# Designing a minibinder for an EVE domain-containing protein

The target is an EVE domain-containing protein, with this sequence: MPNHWLMKSEPHVYPWSQLVADGSTHWDGVRNYQARNIMRDDMKLGDLVLFYHSNCKPPHVAGVARVCKEGYPDHTAQDPTSNYFDAKATPENPRWIMVDIEHVQGMPELVPLPDMRDNVELEGMPLLQRFMRLSVQSVSKKNFKTVCHMGGLSRIPGE

The starting design is this minibinder: DPEREYREQLAKMTPEDLEDDAAAAGFVVARHGGRISLLQLAEVLLGLSDEKVAQLAKEYRRRHQ

Here is the predicted structure of the unmutated complex.
């Protein structure tokens, strides 16, 4: 059975509609060590991802993606023109990791953060902790299923 | 209680993320000319995304090399 994750993207940086158009993307620019470690050590090919839009009104889950390439060096760390450049990253010690994710299924209904907070079945979901910063976080199978149902999916991806 | 909530967040961080958070705190303090209360600092830091903490930490280190 696949693991389940949530990954945050700002709509102005990389909207869900762009993932649909692209089919897949490399998830570059992660510079938090805990999030990097999750991508490097825990995310596996075929794992499912709730694609979450932060920094918008309201923040919401837009769809389901899937890990289609496991952790590998984030090339933007070595590109001096990138906003994500890290002078300490080298080919021998790349420091930062990305994964690729691919489109699976858009939610027929967007799942707003306020609605998730009001849903007692999601109690304990990390995203719902006050001031949760982490842009890559684990999701239980139970919470993943509940969010998908809130989004109007009758067939849950990975089932 | 922002100070308690901030302390709880610190307890969950890797050592390396704690170093970035401390650097981002340094940036915030410097931006306020050192005129920021501990409560105000905690409120600002609790509101930052992990991406913003990394950005501010990088900028703080660059200015204080």
């Amino acid at each position: 059975m696949p693991n389940h994750w949530l990954m945050k993207s700002e709509p102005h940086v990389y909207p869900w509609s762009q993932l649909v158009a692209d089919g897949s993307t490399h998830w570059d620019g992660v510079r938090n060590y805990q999030a990097r470690n999750i991508m490097r050590d825990d995310m596996k090919l075929g794992d499912l991802v709730l694609f979450y839009h932060s920094n918008c009104k309201p923040p919401h889950v837009a769809g389901v993606a899937r890990v289609c390439k496991e952790g590998y060096p984030d090339h933007t760390a070595q590109d001096p023109t990138s906003n994500y450049f890290d002078a300490k990253a080298t080919p021998e010690n790349p420091r930062w990791i990305m994964v690729d994710i691919e489109h699976v299924q858009g939610m027929p209904e967007l799942v707003p953060l306020p609605d998730m907070r009001d849903n007692v079945e999601l109690e304990g979901m990390p995203l719902l902790q006050r001031f949760m910063r982490l842009s890559v976080q684990s999701v239980s199978k139970k919470n993943f299923k509940t969010v998908c149902h809130m989004g109007g999916l009758s067939r849950i991806p990975g089932e | 209680d922002p100070e308690r909530e901030y302390r709880e967040q610190l307890a969950k961080m890797t050592p390396e993320d704690l170093e970035d958070d401390a650097a981002a705190a340094g940036f915030v303090v410097a931006r306020h000319g050192g005129r920021i209360s501990l409560l105000q600092l905690a409120e600002v830091l609790l509101g930052l995304s992990d991406e913003k903490v990394a950005q501010l930490a990088k900028e703080y280190r660059r200015r204080h090399q």

All structures here are computer models, and the effects on binding are estimates that no experiment has tested.

## The aspartates facing the target's Asn32

What happens when the binder takes D17Q and D50Y together? It becomes a far poorer predicted binder, with no reliable placement on the target. In the starting design, Asp17 on the second helix hydrogen-bonds to the backbone of the target's Tyr33 and Gln34. Asp50 on the fourth helix lies against the target's Asn32, Arg133 and Leu134 and hydrogen-bonds to Ser135. Both replacements are larger and neutral, so either could disturb these close polar contacts.

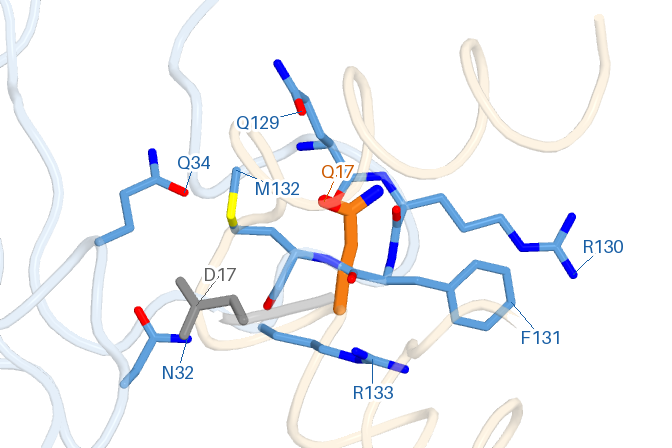
D17Q overlaid on the earlier pose near the target's Asn32, Gln34 and Arg133, with the old side chain gray, the new one orange and target residues blue. Throughout, dashed lines are the polar contacts of just the one model drawn; the text counts only contacts that most of the models share.

How does the binder fare with K12R and D17N? This design is also a much poorer predicted binder, and its position is uncertain. The binder's Lys12 only grazes the target's Gln34, and arginine keeps its charge. Asparagine keeps the shape of Asp17, but a carboxylate probably better suits the backbone NH groups where the target's helix begins at Tyr33. The pairing leaves that explanation unproven.

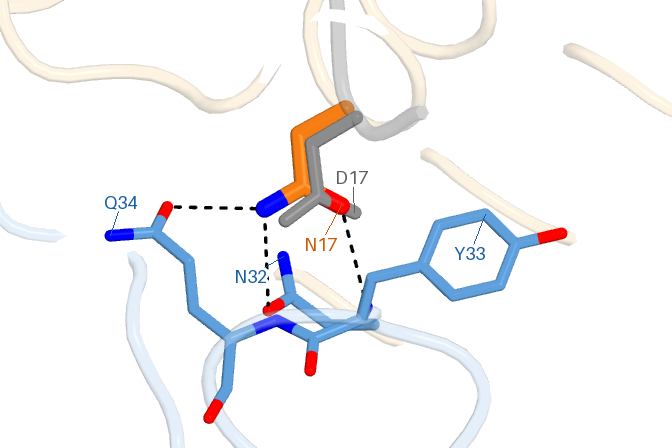
D17N beside the target's Asn32, Tyr33 and Gln34.

What about L45Y with D50L? The result is a far poorer predicted binder that finds no dependable pose. The binder's Leu45 reaches the target's Arg133 through its backbone, a bond tyrosine could in principle retain. Leucine at binder position 50, however, cannot replace the side-chain hydrogen bonds to the target's Ser135, a plausible source of the loss.

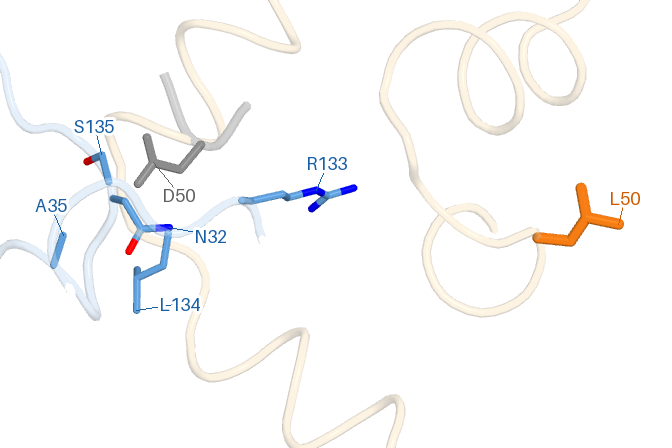
D50L overlaid on the earlier pose among the target's Asn32, Arg133, Leu134 and Ser135.

## Around the target's Arg133 and Tyr33

What does D21N do on its own? It makes a poorer predicted binder. Asp21, on the binder's second helix, forms a salt bridge with the target's Arg133, whereas Asn21 offers a neutral hydrogen bond. The charge attraction seems to help in this setting.

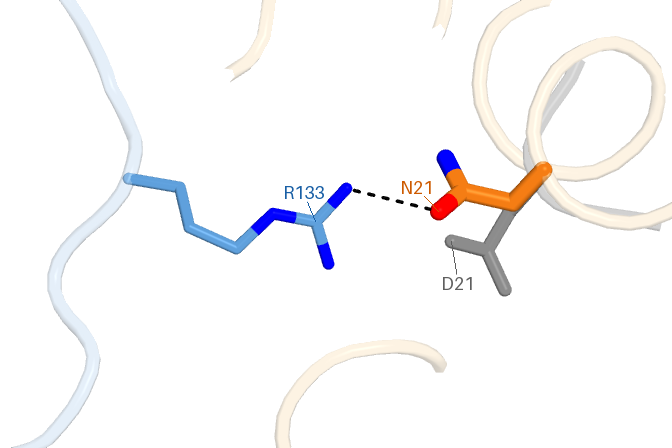
D21N next to the target's Arg133.

Where do K12V and L48N lead? They give a much poorer predicted binder whose docking is unresolved. The binder's Lys12 has little target contact to lose, and its loop residue Leu48 bonds to the target's Arg133 through the backbone. These contacts do not explain the drop, though a polar asparagine might unsettle a loop that had held leucine.

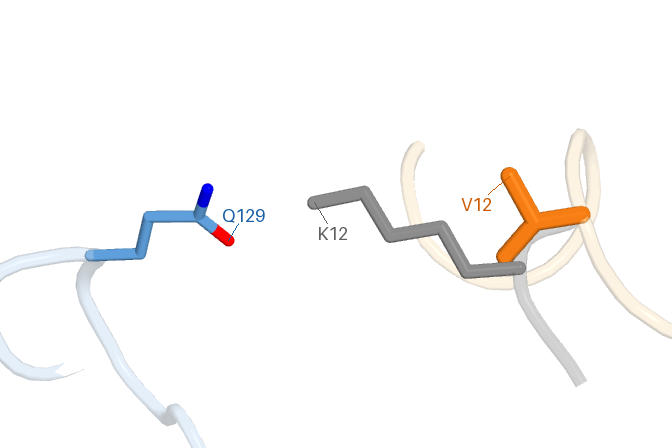
K12V overlaid on the earlier pose near the target's Gln129.

How do Q9R, D50S and E51R work together? The design is a far poorer predicted binder, lacking a trustworthy pose. The binder's Gln9 merely brushes the target's Arg130 and Phe131, and Glu51 has no lasting contact. Serine may be too short to reproduce Asp50's bonds to the target's Ser135. The substitutions also add considerable positive charge opposite an arginine-rich surface, which could contribute.

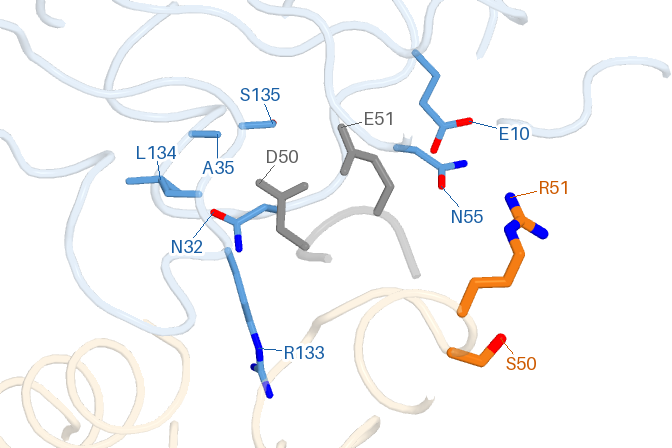
D50S and E51R overlaid on the earlier pose near the target's Glu10, Asn32, Arg133 and Ser135.

And the combination of M13W, D17V and D50N? Again the outcome is a much poorer predicted binder with no settled orientation. Tryptophan adds bulk where the binder's Met13 scarcely meets the target's Arg133. Valine removes Asp17's hydrogen-bonding group, and asparagine neutralizes Asp50. The losses so far suggest that these aspartates matter, although neither has been changed alone.

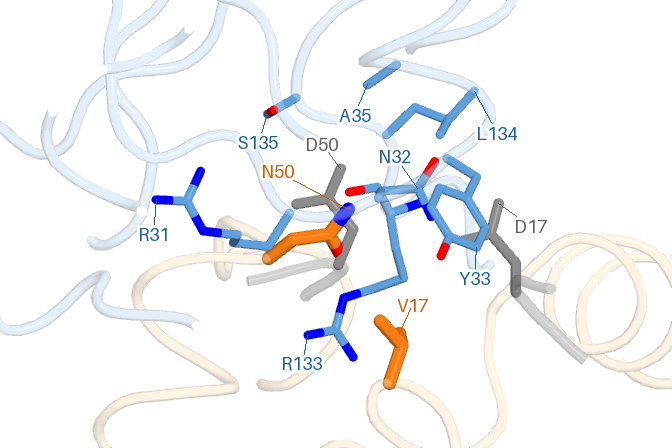
D50N and D17V with the target's Asn32, Tyr33, Arg133 and Ser135.

What is the effect of E16Y alone? It yields a far poorer predicted binder, which the model cannot place with confidence. Glu16, on the binder's second helix, rests against the target's Tyr33. Two aromatic rings can stack, but this site appears to prefer glutamate, perhaps for its flexibility or its charge. The starting sequence remains the working design.

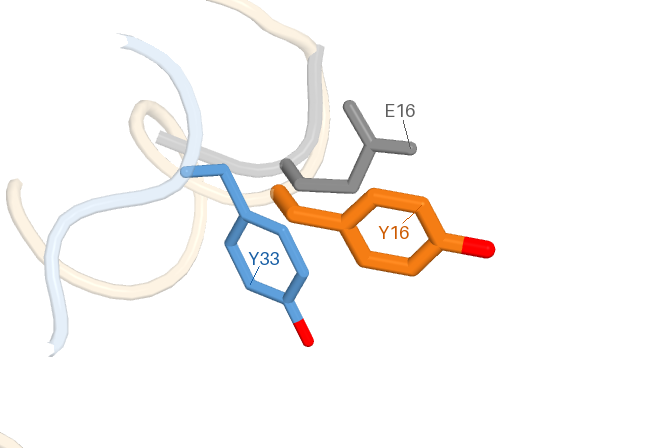
E16Y beside the target's Tyr33.

## The surface by the target's Gly29 and Val30

What comes of A30E, L48F and E51F? This design is a better predicted binder and becomes the working design. The binder's Glu51 had no steady partner, but Phe51 lies against the target's Gly29, Val30 and Ser135, where a flat, nonpolar ring can cover exposed surface. The binder's Phe48 keeps the backbone bond to the target's Arg133, and position 30 stays away from the interface.

The binder's first helix also gains contacts: Pro2 and Tyr6 meet the target's Phe131, and Gln9 hydrogen-bonds to its Gln129. Phe51 is an appealing explanation, but the gain belongs to the three substitutions jointly.

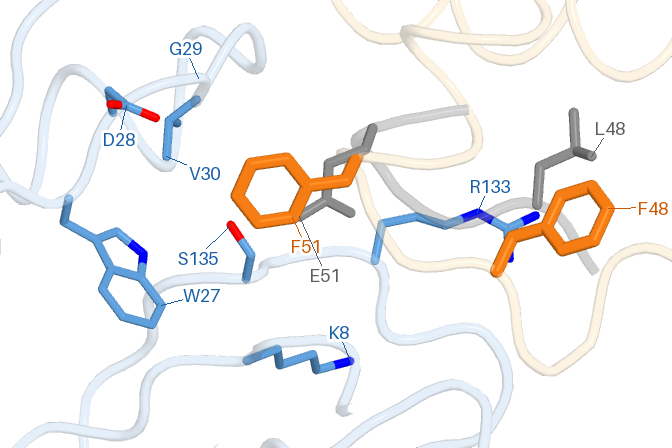
E51F and L48F near the target's Trp27, Gly29, Val30, Arg133 and Ser135.

How does the new working design respond to E5L, L46M and F51Y? It turns into a much poorer predicted binder. The binder's Leu5 touches the target's Arg130 but cannot form Glu5's salt bridge, and it loses contact with Phe131. Met46 keeps the target's Phe131 but not Arg130, while Tyr51 keeps Val30 and Ser135 but not Gly29. The binder's Pro2 and Ala42 also leave the target's Phe131, and its Gln9 loses the bond to Gln129. Several small losses may add up, despite a new contact between binder Ala54 and target Arg31.

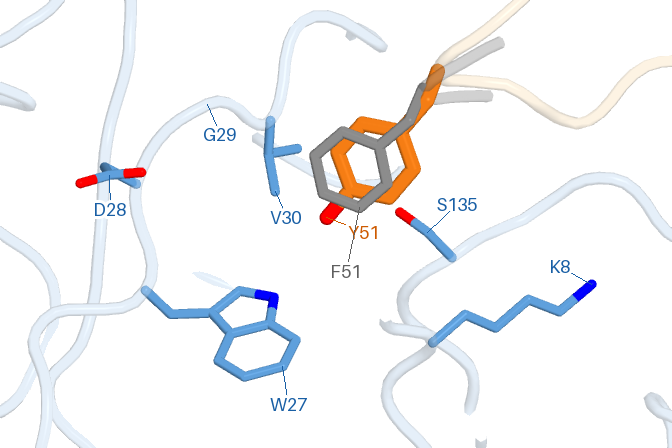
F51Y beside the target's Gly29, Val30 and Ser135.

## The target's Arg130 and Phe131 loop

What follows from E5D and L46G? The design is a far poorer predicted binder and has no convincing pose. In the working design, Glu5 and Leu46 both contact the target's Arg130 and Phe131. Aspartate keeps the charge with less reach, while glycine removes a side chain and may loosen the binder's loop.

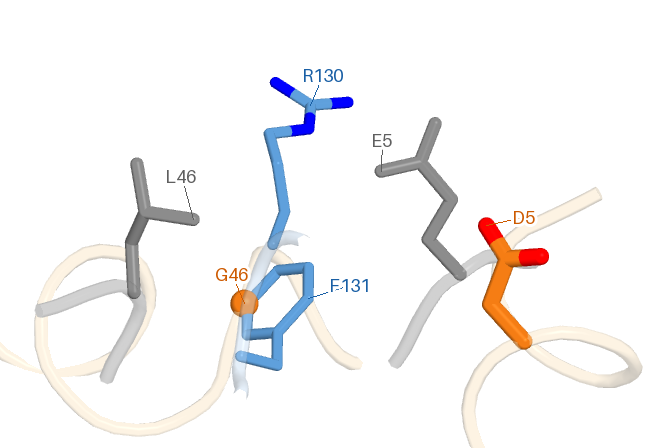
L46G and E5D overlaid on the earlier pose by the target's Arg130 and Phe131.

What does L46E do by itself? It produces a much poorer predicted binder, again without a reliable placement. Glutamate might pair with the target's Arg130, but it replaces a nonpolar surface against Phe131. In this sequence, that trade appears unfavorable.

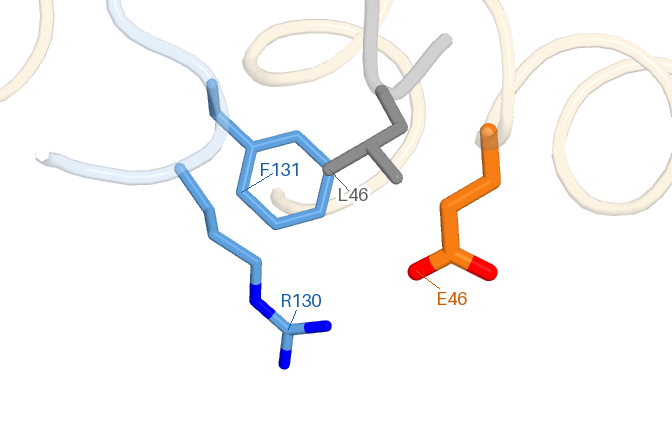
L46E overlaid on the earlier pose by the target's Arg130 and Phe131.

How about K12F, L46I and K58S? Together they make a far poorer predicted binder with an undetermined pose. In the working design, Lys12 hydrogen-bonds to the target's Gln129, and Lys58 to the backbone of its Asn83 and Phe85. Phenylalanine cannot donate such a bond, and serine probably cannot reach. Isoleucine also reshapes the side chain facing the target's Arg130 and Phe131, so there are three possible causes.

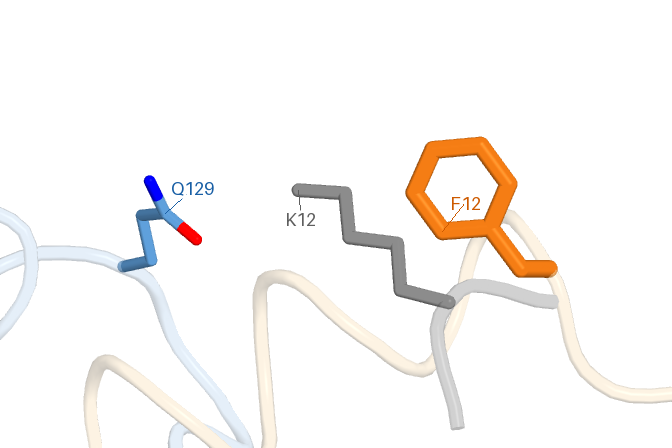
K12F overlaid on the earlier pose near the target's Gln129.

What do P2E and F51S bring? The pair gives a much poorer predicted binder. The binder's Glu2 retains proline's contacts with the target's Arg130 and Phe131 and adds a salt bridge to Arg130. Ser51, however, loses all the steady contacts of the ring, and binder residues 48 and 50 lose backbone bonds to the target's Arg133. This suggests that Phe51 helps seat the neighboring segment, although P2E could share the blame.

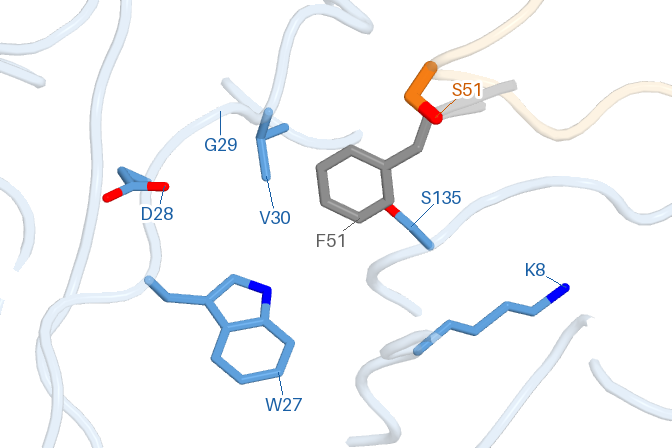
F51S near the target's Gly29, Val30 and Ser135.

What happens when D21H accompanies L46E? The design is a better predicted binder, and both substitutions enter the working design. Glu46 touches the target's Phe131 and hydrogen-bonds to its backbone. His21 hardly reaches the target's Arg133, giving up Asp21's salt bridge, and the bridge from binder Glu5 to target Arg130 disappears too.

Since L46E alone fared so badly in the same background, D21H changes its effect. Perhaps removing one negative charge makes room for another, but the contacts do not establish this, and D21H is untested alone.

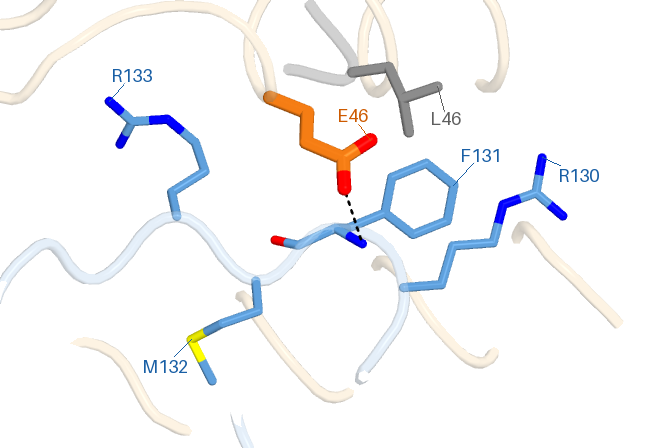
L46E with the target's Arg130, Phe131, Met132 and Arg133.

## The binder's second helix and the loop after its third

What does V29A change? It gives a better predicted binder, so the working design keeps it. Neither valine nor alanine at this position on the binder's second helix steadily contacts the target. Elsewhere, the binder's Ala42 gains a backbone bond to the target's Arg133, Leu45 settles against that arginine, and Gly47 makes a backbone bond with the target's Asn55. Meanwhile, binder Phe48 loses its bond to Arg133, and Glu46 stops packing against the target's Phe131. The effect is presumably indirect: alanine is smaller and favors helices, which may let the binder settle differently.

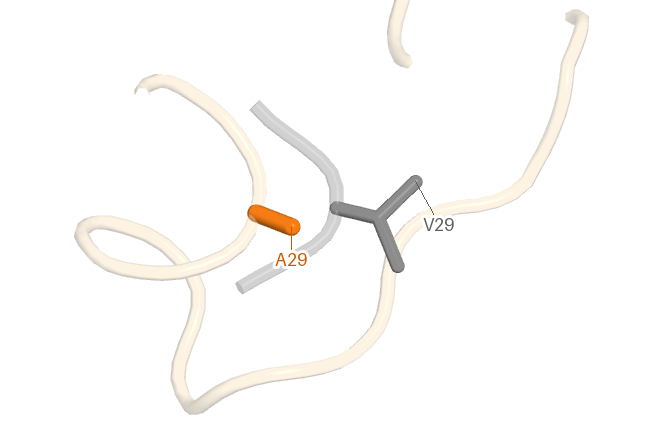
V29A, with no target residue close enough to be drawn.

How does the design fare with F48D? It is a far poorer predicted binder, with no clear docking position. The binder's Phe48 now lies against the target's Asn55. Aspartate removes that broad surface and may put a negative charge near the target's Glu10, or it may disturb the binder's own loop.

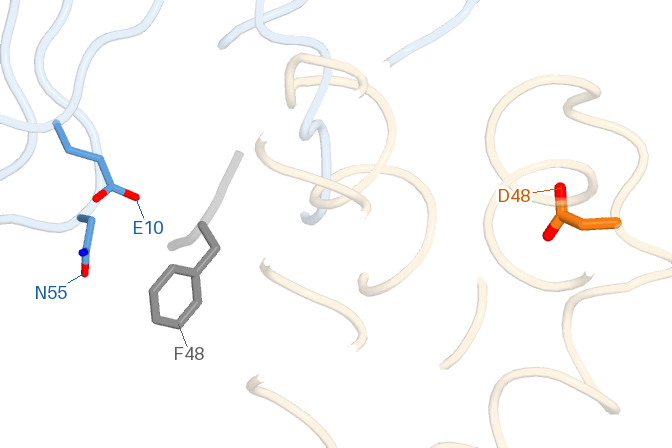
F48D overlaid on the earlier pose near the target's Glu10 and Asn55.

And R7Q with F48L? This is neither a better nor a poorer predicted binder to any clear degree, so the working design stays. Binder position 7 has no steady target contact either way. Leu48 trades contact with the target's Asn55 for a backbone bond to Arg133, while the contacts gained with V29A disappear and others form at the target's Gln34, Arg130 and Phe131. Either nonpolar residue seems workable at position 48.

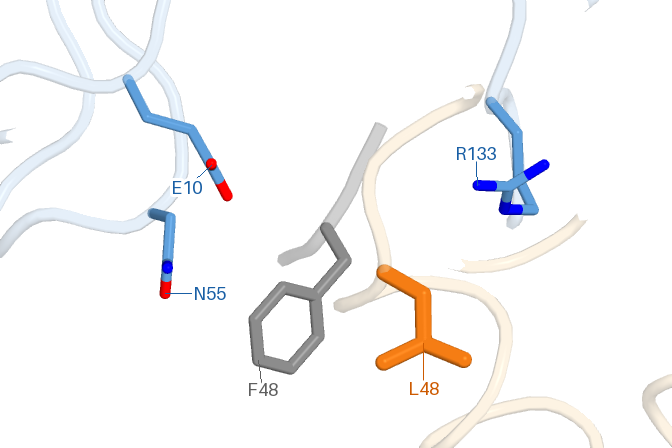
F48L near the target's Glu10, Asn55 and Arg133.

## The whole interface

The best design carries D21H, V29A, A30E, L46E, L48F and E51F. It is a far better predicted binder than the starting design, and its interface is modeled with confidence.

Its sequence is: DPEREYREQLAKMTPEDLEDHAAAAGFVAERHGGRISLLQLAEVLEGFSDFKVAQLAKEYRRRHQ

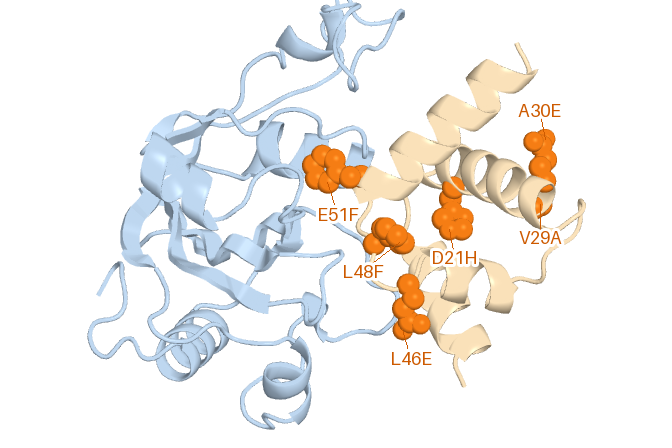
The whole complex, with the target pale blue, the binder pale orange and the side chains that differ from the start as orange spheres.

The predictions favor short, acidic side chains at binder positions 17 and 50, with Asp17 bonding to the backbone of the target's Tyr33 and Gln34, and Asp50 to its Ser135. They also favor Glu16 over tyrosine against the target's Tyr33, Phe51 over the target's Gly29 and Val30, and phenylalanine or leucine at binder position 48. Only changes made alone, such as E16Y and F48D, tie an outcome firmly to one position.

In the best model, the binder's Pro2, Glu5, Tyr6, Gln9 and Ala42 surround the target's Phe131, and the backbones of binder residues 42, 45 and 50 hold its Arg133. The binder's Lys12 and Lys58 supply long hydrogen-bond donors for the target's Gln129 and the backbone of its Asn83 and Phe85. Glu46 forms a salt bridge with the target's Arg130, but is favored only alongside His21. Away from the interface, the binder does better with alanine than valine at position 29.

The predictions argue against replacing Asp17 or Asp50, putting small polar residues at binder positions 48 or 51, and assuming that an extra salt bridge will make up for lost packing.